# Side-chain replacements in a minibinder against GreA

The target is transcription elongation factor GreA from Eubacteriales.

Target sequence: MAKEYKMTQEKLEALKQELYYLRTERADEVNNKLKEARSFGDLSENSEYDEAKNEQGKLYSRIHELDNILENAVIVSESELPTDRVGVGSRVLLQYGDDEPEWVLVVGSQEADPWAGKISDESPLGRAIMDGKPGQTVSFLSPAGVQECTILEIQ

Starting binder sequence: SKLKRRIIRRLLKMLGFFFADIDPEDLKEFVEELEKVDEDDPEEFKRIFFDFYEKVKKKQEAAQ

Structure prediction before any mutation:
Amino acid sequence: MAKEYKMTQEKLEALKQELYYLRTERADEVNNKLKEARSFGDLSENSEYDEAKNEQGKLYSRIHELDNILENAVIVSESELPTDRVGVGSRVLLQYGDDEPEWVLVVGSQEADPWAGKISDESPLGRAIMDGKPGQTVSFLSPAGVQECTILEIQ
Amino acid sequence: SKLKRRIIRRLLKMLGFFFADIDPEDLKEFVEELEKVDEDDPEEFKRIFFDFYEKVKKKQEAAQ
């Protein structure tokens, strides 16, 4: 089963624009470099040819990666997100013990950023709060043992 | 100091959101590194945290 890549519409469009650029403008640049390098004959020390081949490999690798991501993309609209259940794209106010409540943003694994408060839907905390309702207390396993937190609000 | 202890505790809590289990020796080294950081240097705390976060992430992906 191919992995799903949850993302916003804006991220999807950015990836489509990148793929278009790679397949057109960038591909032309790399192909022209290869054509120019070949015009200097067969040289085992032709660094320009080696560089162009390396760029071509990176180009095709990224194109294949983007093809897979876009084929398996699942769009989550932030403007129409439900507020009765936690889902990808939800802003969630969480209470941990005696700490002040903190907002987190539930994101797909590719967008996780601990410092920005963006937690993965596949993380221990993310899995624990997924589909949760305001007022619900959930638990998750951490290095310090089982932890509990309470969902206070969903936006 | 009291402030630095709060920062370290917060960073350990943040790690618990992402990882269910972390090698105790790696955690010890992480805490020891944080203890050396000047309280007035938030970017160094951030750098050390992200380096460790990526280290743990890679270790657990490799174990799968």

All complexes described here are computer models, and every binding outcome is a prediction drawn from them, not a measurement.

## Round 1: R10L

In the prediction, R10L seems to hurt binding severely. R10, on the binder's first helix, forms a salt bridge with target E102. Leucine cannot pair with that carboxylate, and the variant finds no reliable placement, suggesting that the charge helps position the starting binder. The starting design remains the current lead.

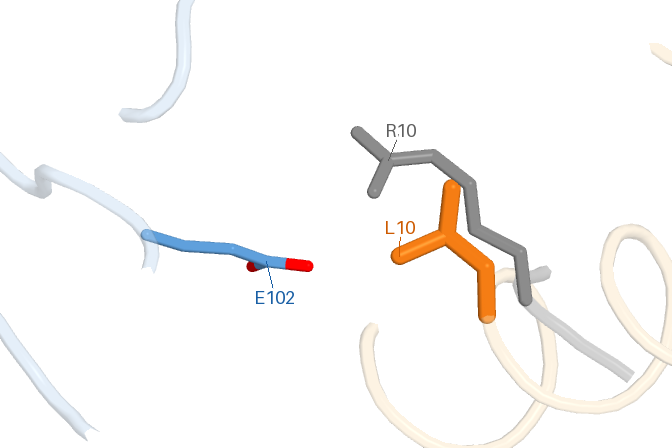
R10L near target E102, with the old side chain gray, the new one orange and target residues blue. Each close-up shows one of several predicted models, with close polar atoms joined by dashes; the discussion ignores those that don't recur across predictions.

## Round 2: F17M and F19I

Under F17M and F19I, the interface is predicted to become much weaker. F17, in helix 1, rests against target Y96, L125 and F140, while loop residue F19 only grazes target P124 and L141 through P143. With both rings gone, the complex cannot be modelled with confidence. Neither replacement can be blamed alone, and both are dropped.

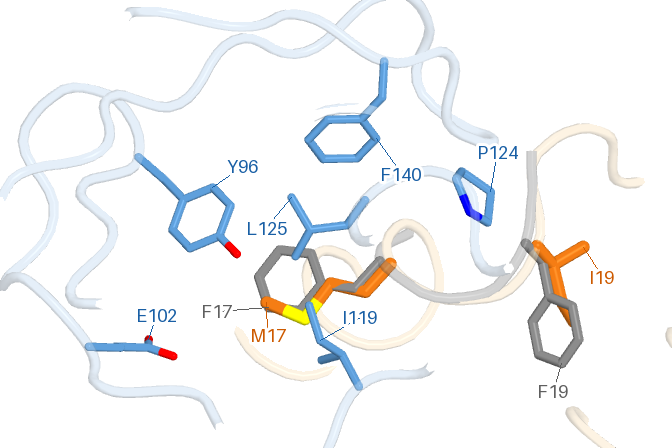
F17M and F19I with target Y96, L125, F140 and neighboring residues.

## Round 3: F17Q

F17Q is likely an improvement in predicted binding. Glutamine preserves the contact and backbone hydrogen bond with target L125. It gives up the contact with F140 but gains hydrogen bonds to target Y96 and the backbone of S123. The site apparently rewards a polar group that can engage the tyrosine. This variant becomes the current lead.

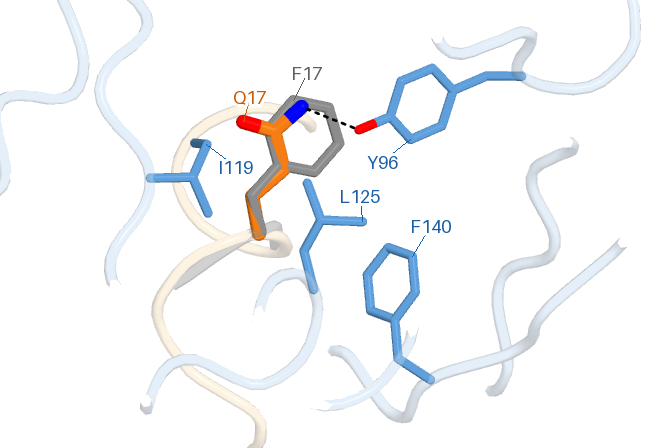
F17Q with target Y96, I119, L125 and F140.

## Round 4: F18Y and L27K

F18Y with L27K is computed to be strongly unfavorable for binding. At position 18 in helix 1, tyrosine keeps phenylalanine's contacts with target P114 and I119 and adds a hydrogen bond to the K118 backbone. In helix 2, K27 brushes target P143, where leucine had no consistent partner.

Elsewhere, binder K13 loses its salt bridge with target E102, and binder F50 separates from P114 and W115. These losses may outweigh the new bond, and the pair is discarded.

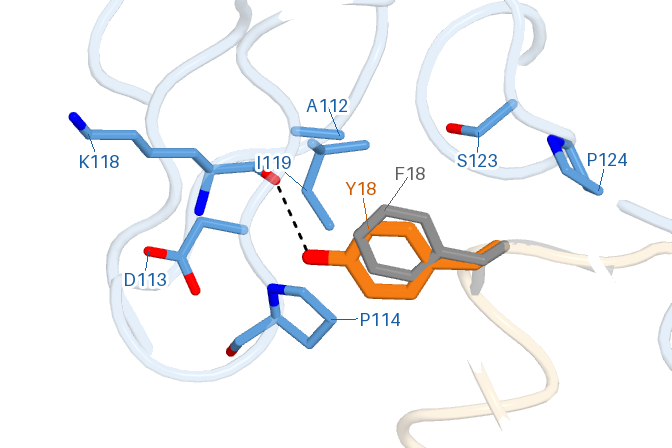
F18Y with target P114, K118, I119 and neighboring residues.

## Round 5: A20L and K46V

For A20L and K46V, the predicted verdict is very unfavorable. Loop residue A20 touches target L141, and K46 in helix 3 lies against target W115. The variant has no dependable docking arrangement. Short, branched valine may fail to reach the tryptophan, but its effect cannot be separated from that of leucine. The current lead stands.

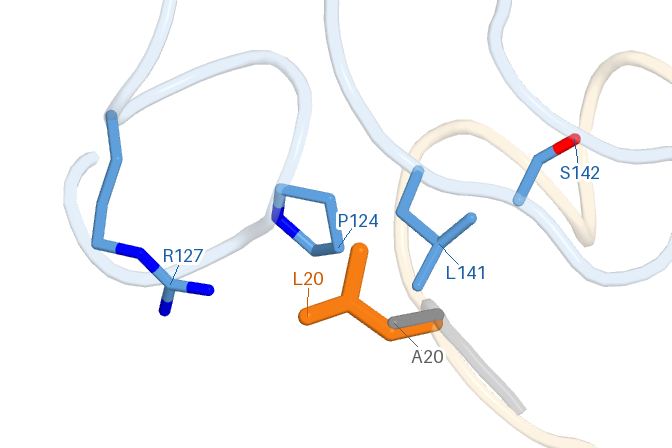
A20L, laid onto the earlier design's pose, with target P124, R127, L141 and S142.

## Round 6: D21E and I22L

The binder carrying D21E and I22L underperforms the current lead in modelled binding. Both replacements are conservative changes in the loop after helix 1. Position 21 still skims target P143, and position 22 still sits against it. The contacts do not explain the decline, and neither replacement is kept.

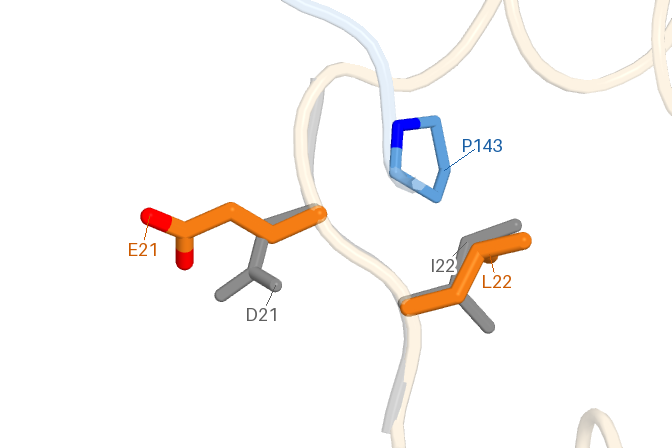
D21E and I22L beside target P143.

## Round 7: R10W and F49Y

R10W with F49Y seems to hurt predicted binding badly. Tryptophan removes the salt bridge to target E102, and tyrosine adds a hydroxyl to the helix 3 ring that meets target P114 and W115. No trustworthy complex emerges. Losing R10 may be sufficient, as in round 1, so this says little about F49Y. The pair is rejected.

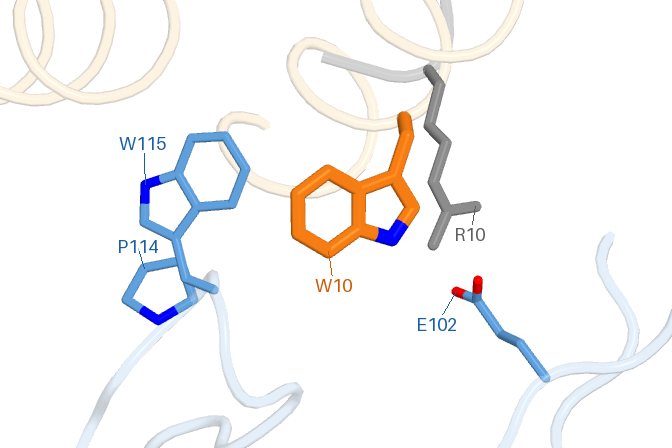
R10W with target E102, P114 and W115.

## Round 8: L27R and K46I

Under L27R and K46I, the modelled interface becomes far weaker. L27 has no regular target contact, whereas K46 lies along target W115. The variant's placement is uncertain. Rounds 4 and 5 also alter these positions, likewise in pairs, so either replacement could be responsible. The current lead is unchanged.

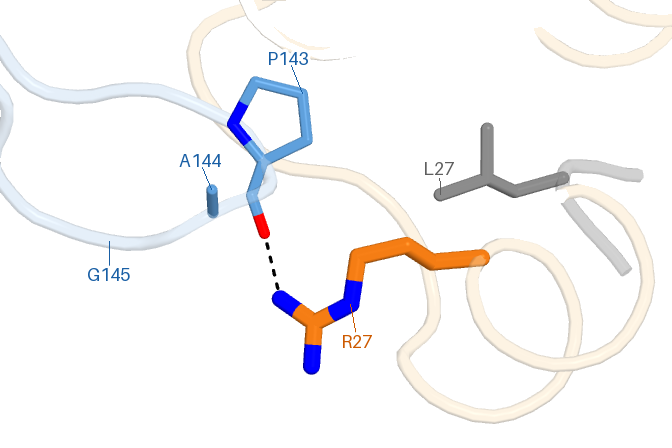
L27R near target P143, A144 and G145.

## Round 9: G16K and F50W

G16K with F50W is likely a setback for predicted binding. In the current lead, G16 in helix 1 lies just within reach of target P124 and F140 through P143, and F50 in helix 3 contacts P114 and W115. The variant docks differently: K16 has no stable partner, and W50 meets the target's Q17, E18 and Y21. Added bulk at either position may disfavor the original site. Both replacements are dropped.

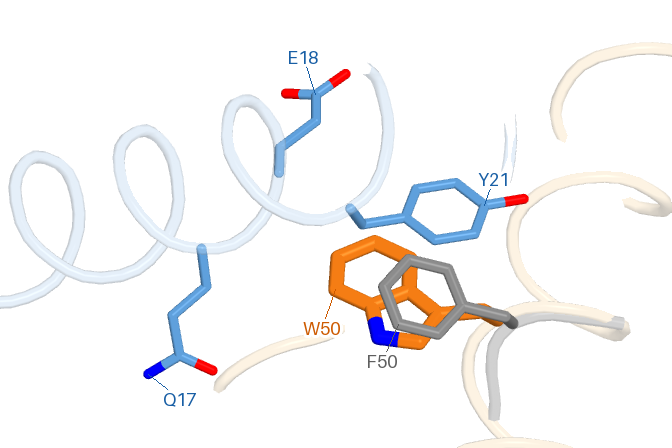
F50W with target Q17, E18 and Y21, the old binder laid onto the new pose.

## Round 10: D21R and F50M

D21R with F50M is predicted to be favorable for binding. Arginine lightly touches target L141 as well as P143, while methionine keeps the contact with P114 but lets go of W115. A flexible side chain may fit better at position 50, or the charge reversal may suit this acidic target, though no new salt bridge appears. Both replacements enter the current lead.

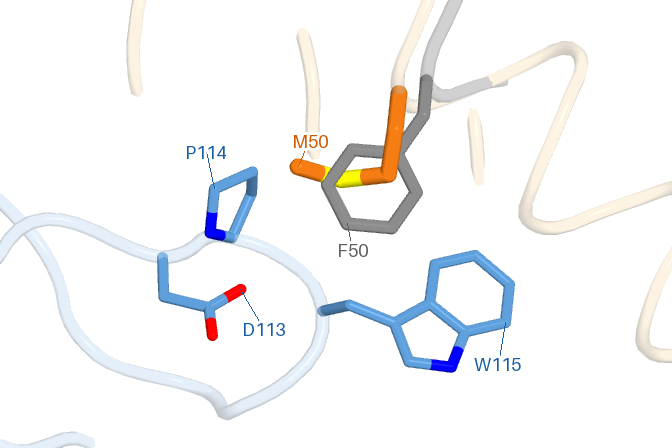
F50M with target D113, P114 and W115.

## Round 11: A20P and R21E

For A20P and R21E, the computed verdict is neutral. Proline adds target P124 to alanine's contact with L141, and glutamate retains only the faint contact with P143. Unless the two effects cancel, a positive charge at position 21 is dispensable. The current lead keeps A20 and R21.

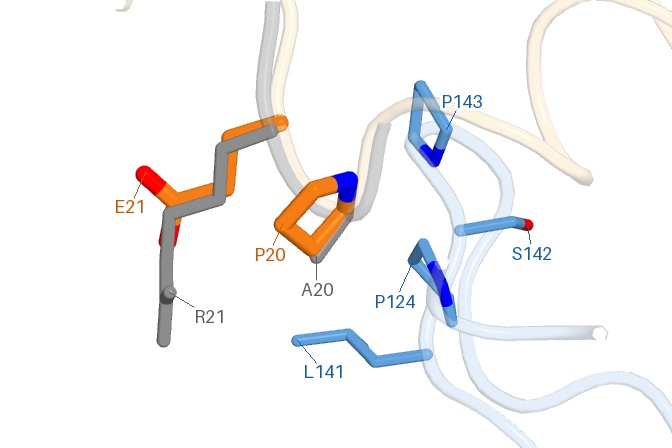
A20P and R21E with target P124, L141, S142 and P143.

## Round 12: M14F and F49V

The binder carrying M14F and F49V falls far short of the current lead in predicted binding. M14 and F49 approach target W115 from helices 1 and 3, with F49 also covering P114. Enlarging one and shrinking the other leaves no convincing bound arrangement, perhaps because shape matters here as much as hydrophobicity. Neither is retained.

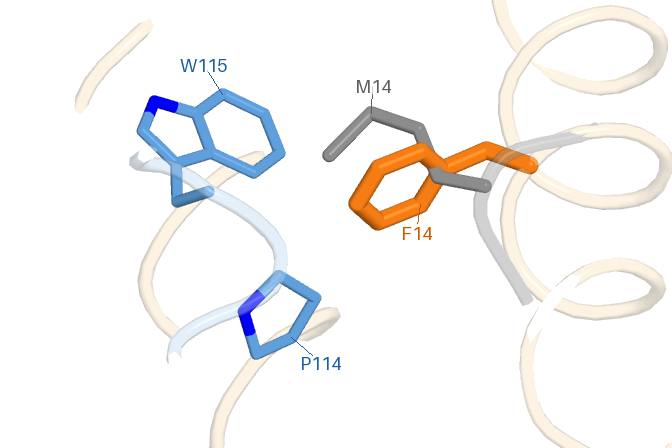
M14F beside target P114 and W115.

## Round 13: F18K and I22V

F18K with I22V seems to hurt modelled binding greatly. Lysine abandons target P114 and I119 and only brushes S120, S123 and P124, while valine maintains the contact with P143. Binder R9 gains a salt bridge with target D99. The lost ring contacts are the more plausible cause, although not tested alone. The pair is discarded.

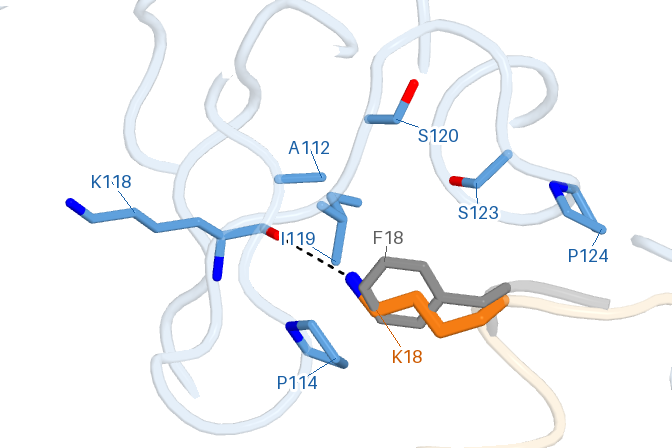
F18K with target P114, I119, S120, S123, P124 and neighboring residues.

## Round 14: Y53D

Under Y53D, the interface is expected to become much weaker. Y53 in helix 3 presses against target P114, which aspartate scarcely reaches, and binder M50 loses the same proline. Aromatic rings pair well with proline, and a short, charged side chain probably leaves it poorly covered. Y53 stays.

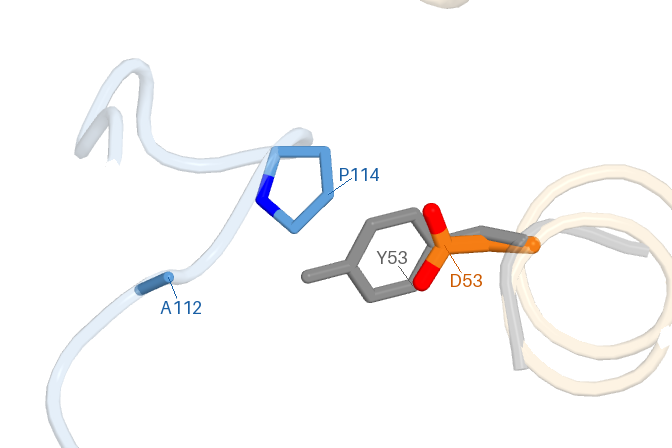
Y53D with target A112 and P114.

## Round 15: Q17E and K46N

Q17E with K46N is likely a major setback for predicted binding. In the current lead, Q17 hydrogen-bonds to target E102 as well as Y96. Glutamate keeps the bonds to Y96, S123 and L125 but sets a negative charge beside E102. N46 still touches target W115. Repulsion is a reasonable explanation, though the shorter residue at 46 may contribute. Both are rejected.

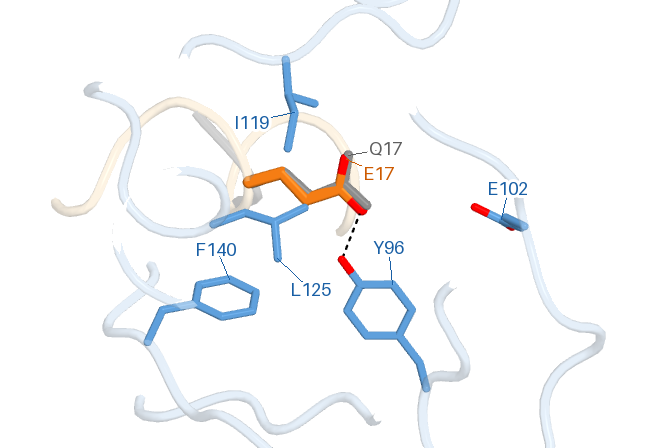
Q17E with target Y96, E102, I119, L125 and F140.

## Round 16: F18H and A20E

F18H with A20E is computed to be favorable for binding. Histidine preserves a ring against target P114 and I119. Glutamate keeps the contact with target L141 and adds a salt bridge with R127. That bridge is the most evident gain, but the two replacements are not tested separately. Both join the current lead.

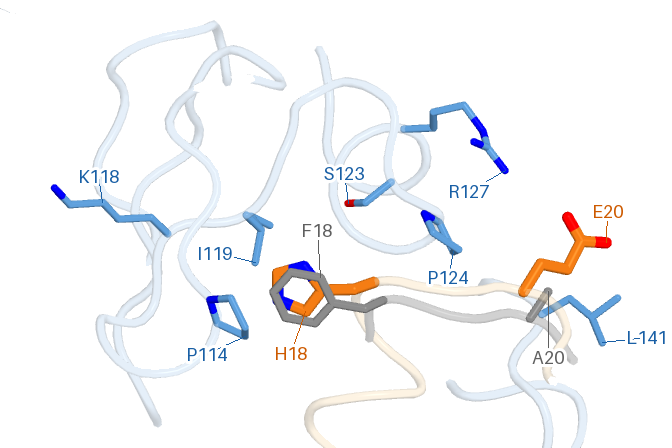
F18H and A20E with target P114, I119, R127, L141 and neighboring residues.

## Round 17: F49H

For F49H, the predicted verdict is unfavorable. Histidine retains the contacts with target P114 and W115 and hydrogen-bonds to W115. Binder M14 also gains P114, and M50 gains W115. These additions do not account for the outcome; possibly a polar ring costs more to bury here than its bond repays. F49 stays.

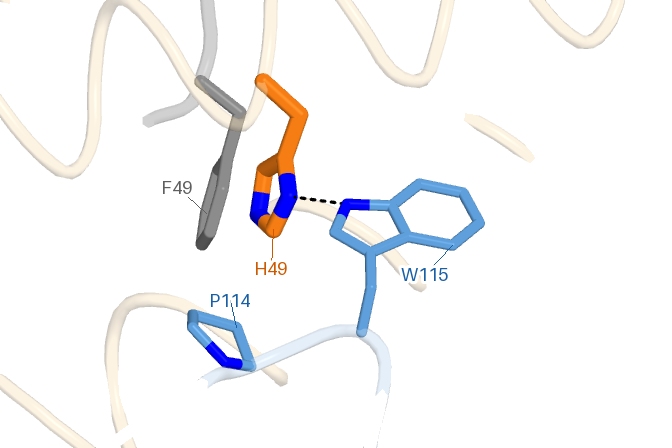
F49H with target P114 and W115.

## Round 18: L11F and Y53E

The binder carrying L11F and Y53E substantially underperforms the current lead in modelled binding. Position 11 in helix 1 still contacts target W115, and E53 still reaches P114, but binder M50 loses that proline. The parallel with round 14 points to the acidic replacement of Y53, without clearing L11F. Neither is kept.

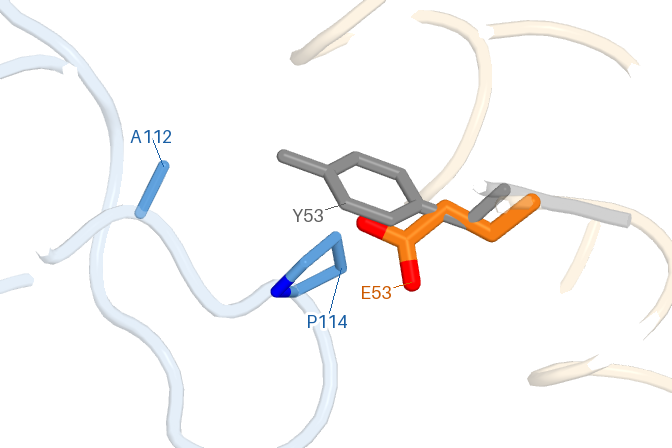
Y53E with target A112 and P114.

## The resulting design

The best design comes from round 16 and carries F17Q, F18H, A20E, D21R and F50M. It is predicted to bind far better than the starting binder, with a confidently modelled interface.

Final binder sequence: SKLKRRIIRRLLKMLGQHFERIDPEDLKEFVEELEKVDEDDPEEFKRIFMDFYEKVKKKQEAAQ

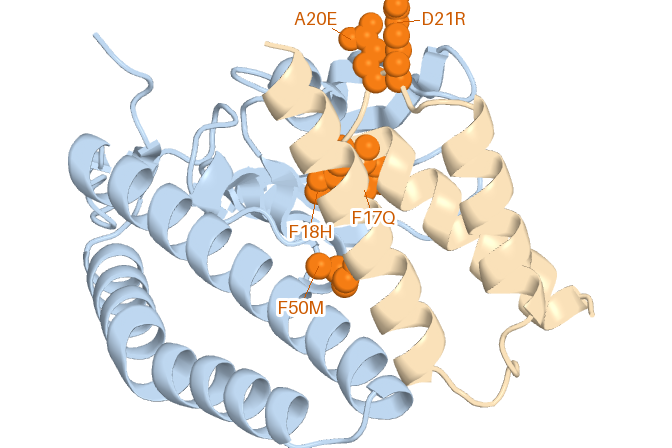
The whole final complex, with the target pale blue, the binder pale orange and side chains that differ from the start as orange spheres.

## What the predictions favor

The predictions favor a largely nonpolar surface around target P114 and W115, supplied by binder L11, M14, M50, the long chain of K46 and the rings of F49 and Y53. Phenylalanine is preferred over histidine at 49, and acidic residues fare poorly at 53. Position 18 appears to need a compact ring, phenylalanine or histidine, against target P114 and I119.

Around this patch, the models favor a neutral amide at binder position 17 for target Y96 and E102, and the best design pairs E20 with target R127, pairs K13 with target D99 and holds I22 against target P143. R10 is worth keeping: both variants lacking it fare badly, although its salt bridge is not among the final contacts. Position 21 appears more tolerant.

Changes to treat with caution are a negative charge beside target E102, added bulk at binder positions 16 and 50, and shorter residues at 46, though all are tested only in pairs. An extra hydrogen bond alone does not ensure better predicted binding, particularly when it disturbs the surface around P114 and W115.